Interviewer: This site on a DUF4065 domain-containing protein is mostly helical, and it mixes tryptophans, leucines and methionines with many acidic and basic residues. How does a small binder cover the nonpolar parts while accommodating the charges among them?

The target sequence is: MNDSAQAIIENIRVGAQYQEVDCDGYTPAEIANRIIQIALDDGKRLTPMQLIKLTYIAYTWYYAWKGRRLFDEKIEAWQHGPVIPSLYHEFKRFGSKEITEFAKELDENEKLSVPDIGDSEDDMKLLGMLHEVWQEYGHYSASKLRNLTHQKESPWSKAHIKGKNNYIRLEDMKVRALMKLREIKGKDAHESI

The starting minibinder is: NDDDLSDEELFEKFFLEQLPKMIASRTATIIKKGKENGESEETIKKKIEKAIALLLNAFKGFL

Computed backbone of the complex, before any changes:
């Protein structure tokens, strides 16, 4: 059987689908840095695994919300869950320890700066989304966040093949994010008196 | 009525619940960075007022 060839062809198709979805032009570093700051405002520090999983969740919520990619990088299914490769490489120096520095990028003057989201009305709505992601997931340990991404029928589980770094399907991300939205809405309605 | 809202509008109404925390977080960051950069109290105050106005305006349709 051509199962190995079929898996390769499917992954190429999934990767190509990313380019068919408009991107709003944020960067992974901008989003990650804002999540770090939100955590700091709540008196908490994050490990690289927590940060990467929270940034992944933000990406999935944004796609479900706007039908657009939050940033131009594709999400990969690694052994330990969804990964944004640029953020992995930026923060891997901390290992499993708490992050103590923001991501930095060279600005237009070739000076290191700390990227962050802007101040537009759209940026402020995105800020609201990031705060809600933090409220729902910010209290989980790194291992709990990883376990949530590994659940049966999760976007990661549908993409992951041992020894491969397959792209995670955008449509699967949307389905999972919408399920979470309905769970929260239903809980709030039932808890009203 | 939530039944009349699109999925996008439902998300935005949901995000609006974070407005007090967004205001607090943005204010704290502006004060801290302003002090670190040696900005005047007046400059910091103007930045805070602008940030709050942007947040309120972003969610104006639901307020």
């Amino acid at each position: 059987m051509n199962d190995s060839a079929q898996a390769i062809i499917e992954n190429i198709r999934v990767g190509a689908q990313y380019q068919e979805v408009d991107c709003d032009g944020y960067t992974p570093a901008e989003i990650a840095n804002r999540i770090i700051q939100i955590a700091l405002d709540d008196g908490k520090r994050l490990t690289p695994m927590q940060l990467i999983k929270l940034t992944y969740i933000a990406y999935t919520w944004y796609y479900a919300w706007k039908g657009r990619r939050l940033f131009d990088e594709k999400i990969e299914a690694w052994q330990h869950g969804p990964v944004i490769p640029s953020l992995y490489h930026e923060f891997k120096r901390f290992g499993s320890k708490e992050i103590t520095e923001f991501a930095k990028e060279l600005d237009e003057n070739e000076k290191l700066s700390v990227p962050d989201i802007g101040d537009s009305e759209d940026d402020m709505k995105l800020l609201g989304m990031l705060h809600e992601v933090w409220q729902e997931y910010g209290h989980y340990s790194a291992s709990k966040l990883r376990n949530l991404t590994h659940q049966k029928e999760s976007p990661w589980s549908k993409a992951h093949i041992k020894g491969k770094n397959n792209y995670i399907r955008l449509e699967d991300m949307k389905v999972r994010a919408l399920m979470k939205l309905r769970e929260i809405k239903g809980k709030d309605a039932h808890e009203s008196i | 009525n939530d039944d009349d809202l699109s999925d996008e509008e439902l998300f935005e109404k949901f995000f609006l619940e974070q407005l007090p925390k967004m205001i607090a977080s943005r204010t704290a960051t502006i004060i801290k960075k302003g002090k670190e950069n040696g900005e005047s109290e007046e400059t910091i105050k103007k930045k805070i007022e602008k940030a709050i106005a942007l947040l309120l305006n972003a969610f104006k349709g639901f307020l």

Designer: It starts with two helices. Helix 1 lays F11, F14, F15 and M22 along a surface that includes the target's W65, L181, M129 and L127, while helix 2 meets the target around E121, M124 and K125. Every structure and outcome here is computed, with no binding measured. Each trial is compared with the parent, meaning the best design so far.

Interviewer: The first trial makes S25D and L55F in the binder. What happens?

Designer: Predicted affinity rises, and this becomes the parent. On helix 2, L55 rests against the target's M124, and the larger F55 reaches L127 as well, plausibly burying more nonpolar surface. On helix 1, S25 hydrogen-bonds to the target's D41. D25 instead bonds to H131, although it puts a negative charge beside D41. Neither mutation is tested alone, so the credit can't be divided.

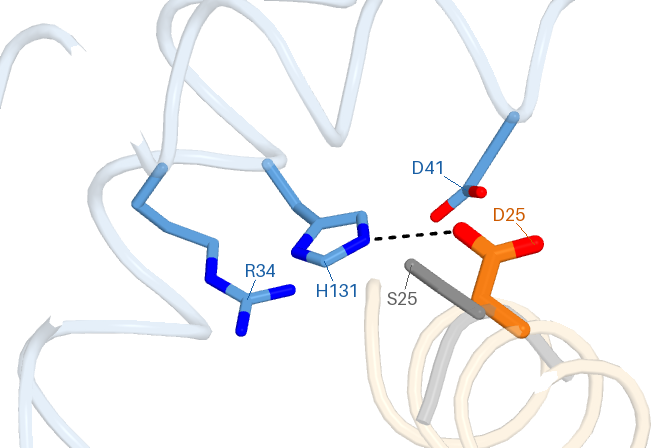
S25D near the target's R34, D41 and H131, with the old side chain gray, the new one orange and target residues blue. In every panel, a dashed line is a polar contact in that particular model; the text counts only contacts that most of the models share.

Interviewer: What about D7L, F15Y and N57K?

Designer: The set is predicted to be beneficial, and all three carry forward into a new parent. D7 has no lasting contact, whereas L7 lies against the target's W65 and L178, a natural setting for leucine. F15 touches the target's W61, W65, G128, M129 and E132, while Y15 shifts to M124 and K125. On helix 2, K57 replaces asparagine's hydrogen bond to the target's E121 with a salt bridge. The binder's N-terminal loop also engages the target's K185 through D3 and L5, though the binder's E8 gives up its salt bridge to K66. Any of the three mutations could contribute to the gain.

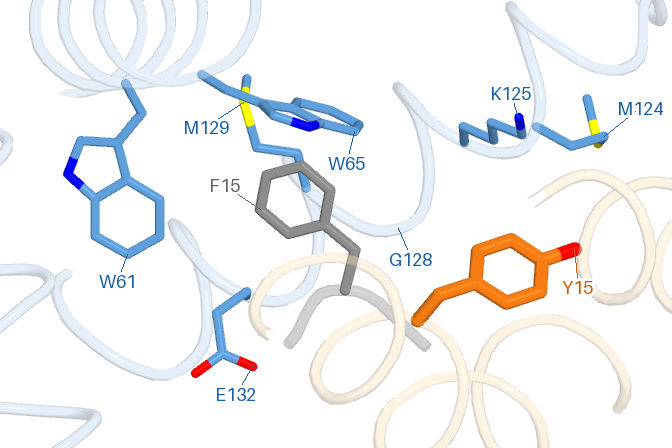
F15Y with the target's W61, W65, M124, K125 and M129.

Interviewer: How do D2Y, Q18N and D25Y fare together?

Designer: They are predicted to be neutral, so the parent stays. D2, in the N-terminal loop, only grazes the target, while Y2 leans on its R182. On helix 1, Q18 hydrogen-bonds to the target's E132 and Q135, and the shorter N18 keeps only the bond to E132. Y25 removes the charge beside the target's D41, bonds to that residue's backbone and covers H131. The binder's D3 and K21 lose their hydrogen bonds, so gains and losses may cancel.

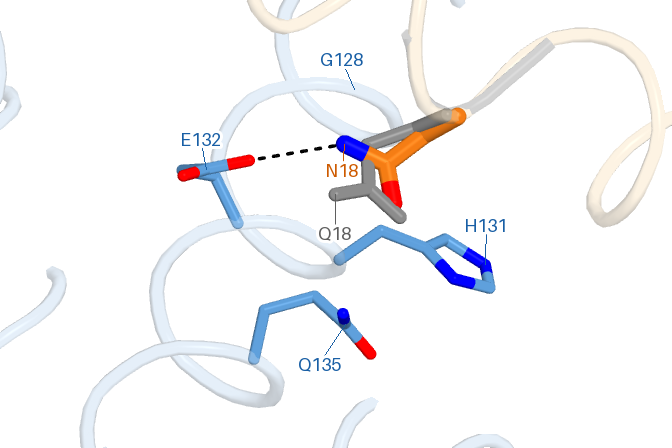
Q18N beside the target's H131, E132 and Q135.

Interviewer: And D2Y with D25Y, leaving Q18 alone?

Designer: Predicted affinity is essentially unchanged, and the parent is kept. Y2 merely brushes the target's K185 and A189. Y25 again lies against D41 and H131, and the binder's K21 again loses its bond to the D41 backbone. Relieving the like-charge pairing at position 25 brings no evident reward in this combination.

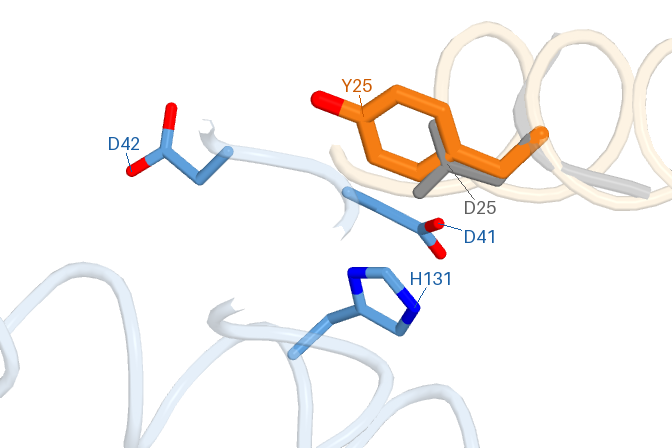
D25Y with the target's D41, D42 and H131.

Interviewer: What follows from E8L, F14K and G61D?

Designer: Predicted affinity falls sharply, and they are dropped. The complex can't be placed reliably, so I can only reason from the parent. There, E8 hydrogen-bonds to the target's W65, which a leucine side chain cannot do. F14 sits against the target's L181, I184 and E132, where lysine would bring charge onto a largely nonpolar patch. G61, on helix 2, bonds through its backbone to the target's K125, and aspartate might crowd that approach. Any or all could be responsible.

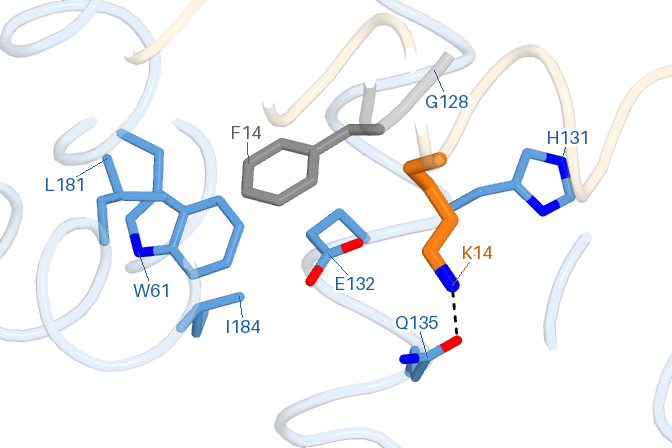
F14K among target residues including E132, L181 and I184.

Interviewer: What do M22K, L54I and F55S do?

Designer: They are predicted to be strongly deleterious, again with no dependable model of the complex. In the parent, M22 covers the target's L127, G128 and H131, L54 meets D119 and M124, and F55 covers M124 and L127. Both binder helices therefore converge on one patch. A charged lysine and a small serine would probably strip away much of its nonpolar cover, while isoleucine changes the shape alongside.

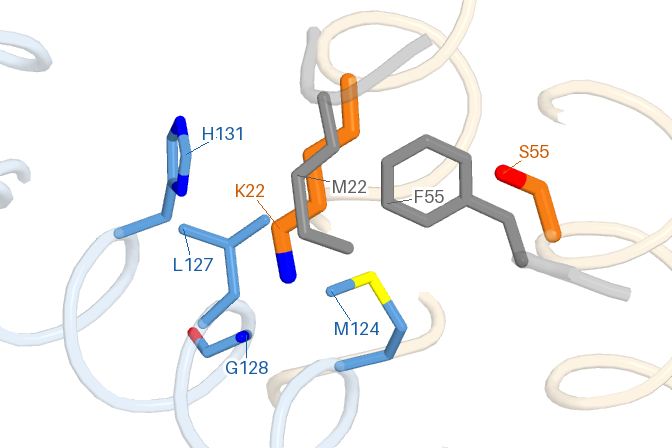
M22K and F55S, with the variant laid onto the parent's pose, near the target's M124, L127, G128 and H131.

Interviewer: Take D2R, K13F and F62A.

Designer: There is a large fall in predicted affinity. R2, like the aspartate it replaces, hardly meets the target. K13 on helix 1 forms a salt bridge with the target's D188, while F13 finds no stable partner. F62, in the C-terminal loop, lies on the target's W65 and K125, and the much smaller alanine loses both. The binder's D3 and K21 also lose hydrogen bonds. I suspect positions 13 and 62 most, since their contacts vanish, but neither is isolated.

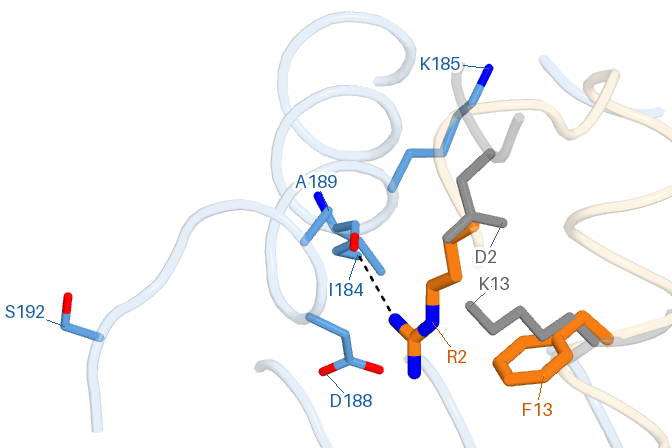
D2R and K13F near the target's K185, D188, A189 and S192.

Interviewer: What about D2Y and Q18N, with D25 retained?

Designer: This pair is predicted to be neutral, leaving the parent in place. Y2 just skims the target's R182. N18 still contacts the target's H131 and bonds to E132, but no longer reaches Q135. That suggests the Q135 bond is dispensable, although new contacts from the binder's L10 to K185 and F14 to W61 could be compensating.

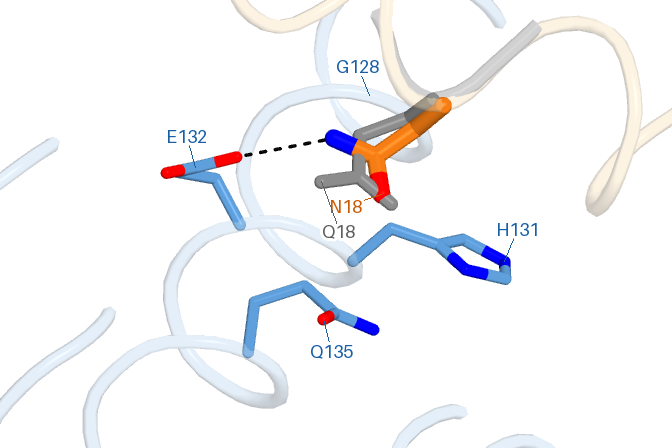
Q18N with the target's G128, H131, E132 and Q135.

Interviewer: How does the design respond to Y15V and F55S?

Designer: Predicted affinity falls steeply. V15 contacts the target's G128 and M129, leaving the M124 and K125 that tyrosine covers. S55 loses L127 and scarcely reaches M124. Both aromatic rings thus disappear from around the target's M124, a likely reason for the loss. The binder's E8 and E12 gain salt bridges to the target's K66 and K125, but these don't rescue the design.

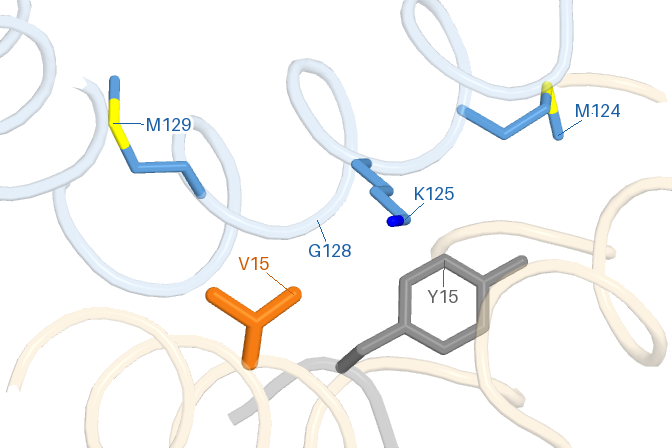
Y15V with the target's M124, K125, G128 and M129.

Interviewer: And D2E, L5M and E17N?

Designer: Predicted affinity holds about level, so none is adopted. E2 remains marginal. M5 does what L5 does, resting on the target's K185 and bonding to it through the backbone, an interaction that needs no particular side chain. On helix 1, E17 sits near the target's acidic E132 and D188. N17 removes that like charge but makes no lasting contact. Perhaps water screens the repulsion enough that there is little to gain.

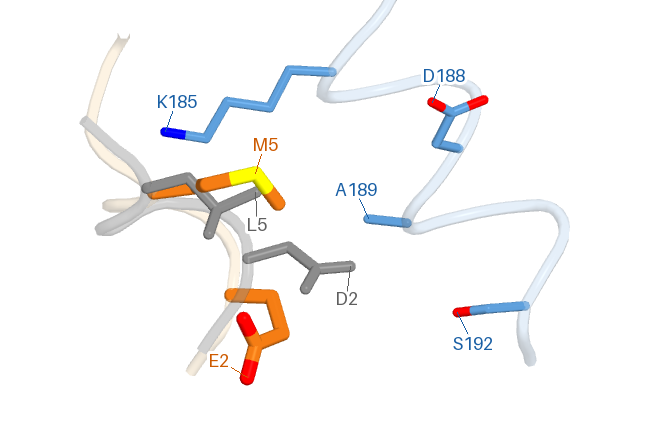
L5M and D2E near the target's K185, D188, A189 and S192.

Interviewer: What is the effect of K21N and R26H?

Designer: They are predicted to be deleterious. Both sit on helix 1. K21 hydrogen-bonds to the backbone of the target's D41, whereas N21 only brushes H131. R26 makes a salt bridge with the target's D119, despite lying near the positive R34, and H26 has no persistent contact. Long, basic side chains seem to suit these positions better than shorter, largely uncharged ones.

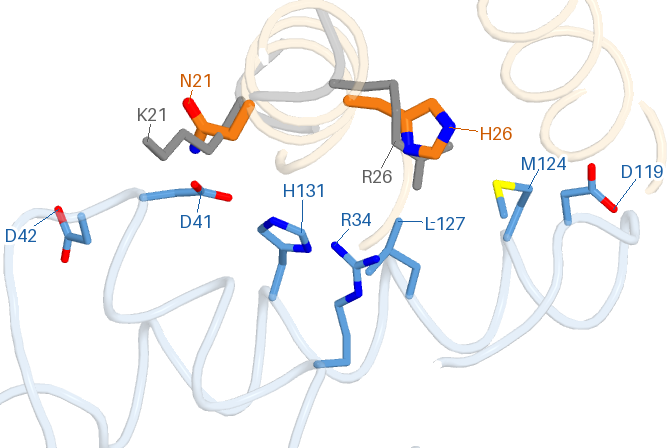
R26H and K21N near the target's R34, D41, D119 and H131.

Interviewer: Consider L10F with D25S.

Designer: Here predicted affinity falls. On helix 1, L10 touches the target's L181, and F10 spreads onto I184 and K185 too. S25 restores the original hydrogen bond to the target's D41. Both look attractive locally, but the binder's K13 stops resting on D188 and K21 loses its bond to D41. Those losses may matter, though neutral variants also lose the K21 bond, so the contacts explain this only partly.

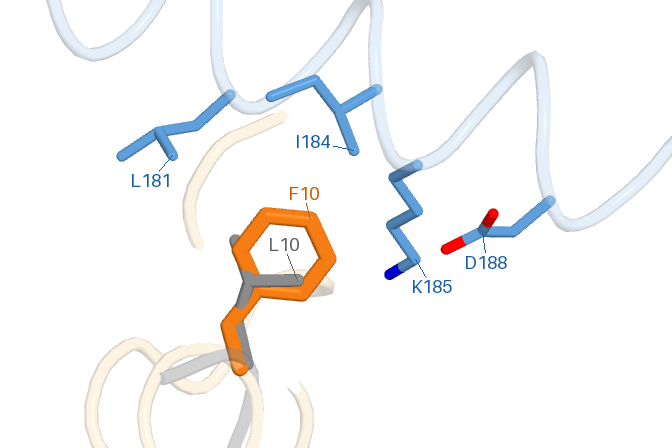
L10F with the target's L181, I184, K185 and D188.

Interviewer: What happens with L7F and Y15F?

Designer: That combination is predicted to be deleterious. F7 keeps the target's L178 and gains L181, but leaves W65. F15 contacts the same M124 and K125 as tyrosine. Elsewhere, the binder's K57 loses its salt bridge to E121, and D3 its bond to K185. A bulkier residue at position 7 may shift the binder, but I can't separate that from removing the hydroxyl at 15.

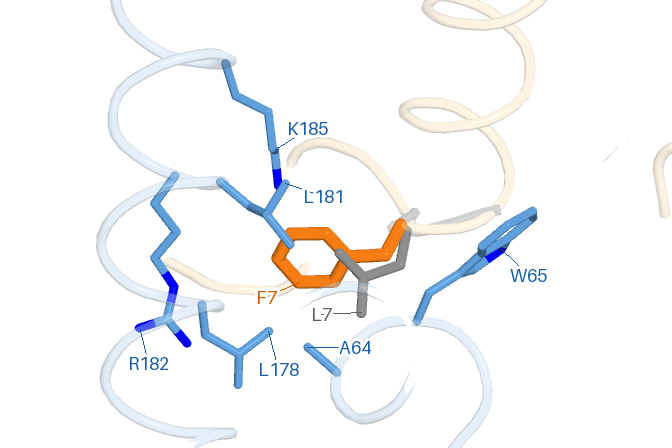
L7F among the target's W65, L178, L181 and K185.

Interviewer: How about L10F, Y15W and L54I?

Designer: Predicted affinity falls a long way. F10 trades the target's L181 for K185, and W15 moves from M124 and K125 to W65 and M129. I54 keeps only a faint touch on the target's D119 and M124. The binder's L7 also loses L178, and K13 its salt bridge to D188. Once more, salt bridges gained by the binder's E8 and E12 fail to compensate. Weaker coverage of the target's M124 is one plausible cause.

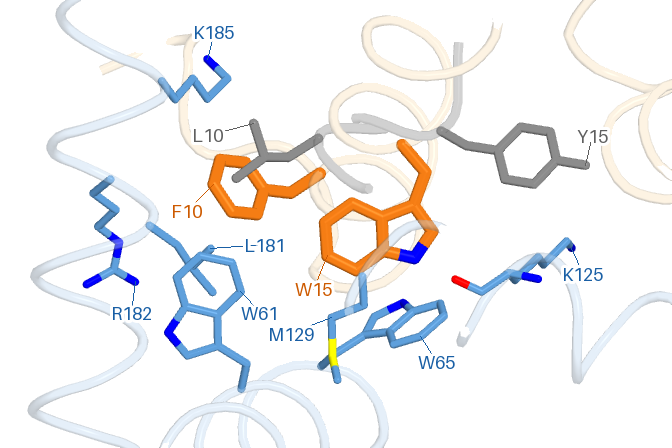
Y15W and L10F with the target's W65, K125, M129, L181 and K185.

Interviewer: And E8W with Y15W?

Designer: These are predicted to be severely deleterious, and no trustworthy arrangement emerges. The parent's E8 bonds to the target's W65, and its Y15 lies on M124 and K125. Two bulky indole rings on helix 1 may simply not fit. Both variants containing W15 do badly, but each carries other mutations.

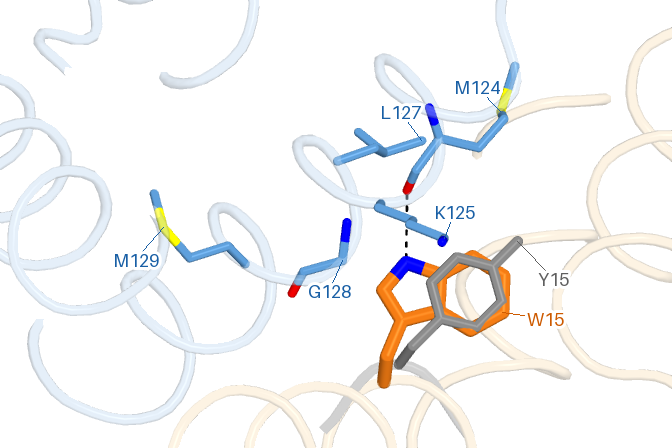
Y15W near the target's M124, K125, L127, G128 and M129.

Interviewer: Which design comes out best overall?

Designer: The parent from the second trial, carrying D7L, F15Y, S25D, L55F and N57K. Its predicted affinity is far above that of the start, and its interface is modelled with confidence.

Its sequence is: NDDDLSLEELFEKFYLEQLPKMIADRTATIIKKGKENGESEETIKKKIEKAIALFLKAFKGFL

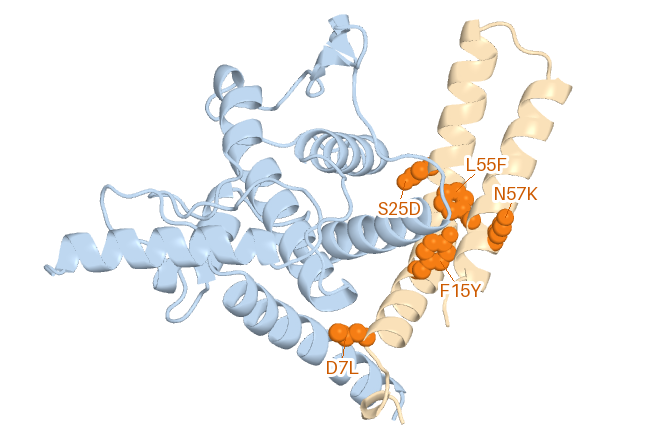
The final complex, with the target pale blue, the binder pale orange and side chains that differ from the start as orange spheres.

Interviewer: So what does this target want from a binder?

Designer: The predictions favor nonpolar cover over two neighboring regions, though mutations tested in groups leave individual roles uncertain. The binder's L7, L10, F11, F14 and F62 cover the target's W65, L178, L181 and I184. Its Y15, M22, L54 and F55 cover the patch around M124 and L127. Around these, the predictions favor long basic side chains at binder positions 13, 21, 26 and 57, facing the target's D188, D41 backbone, D119 and E121. A hydrogen-bonding residue suits position 18, and the better designs keep E8 and G61.

Binder positions 2, 5, 17 and 25 appear to tolerate some change. The predictions argue against lysine at 14 or 22, against small residues at 15, 55 or 62, and against bulkier rings at 7, 8, 10 or 15. Extra salt bridges don't appear to make up for losing the nonpolar fit.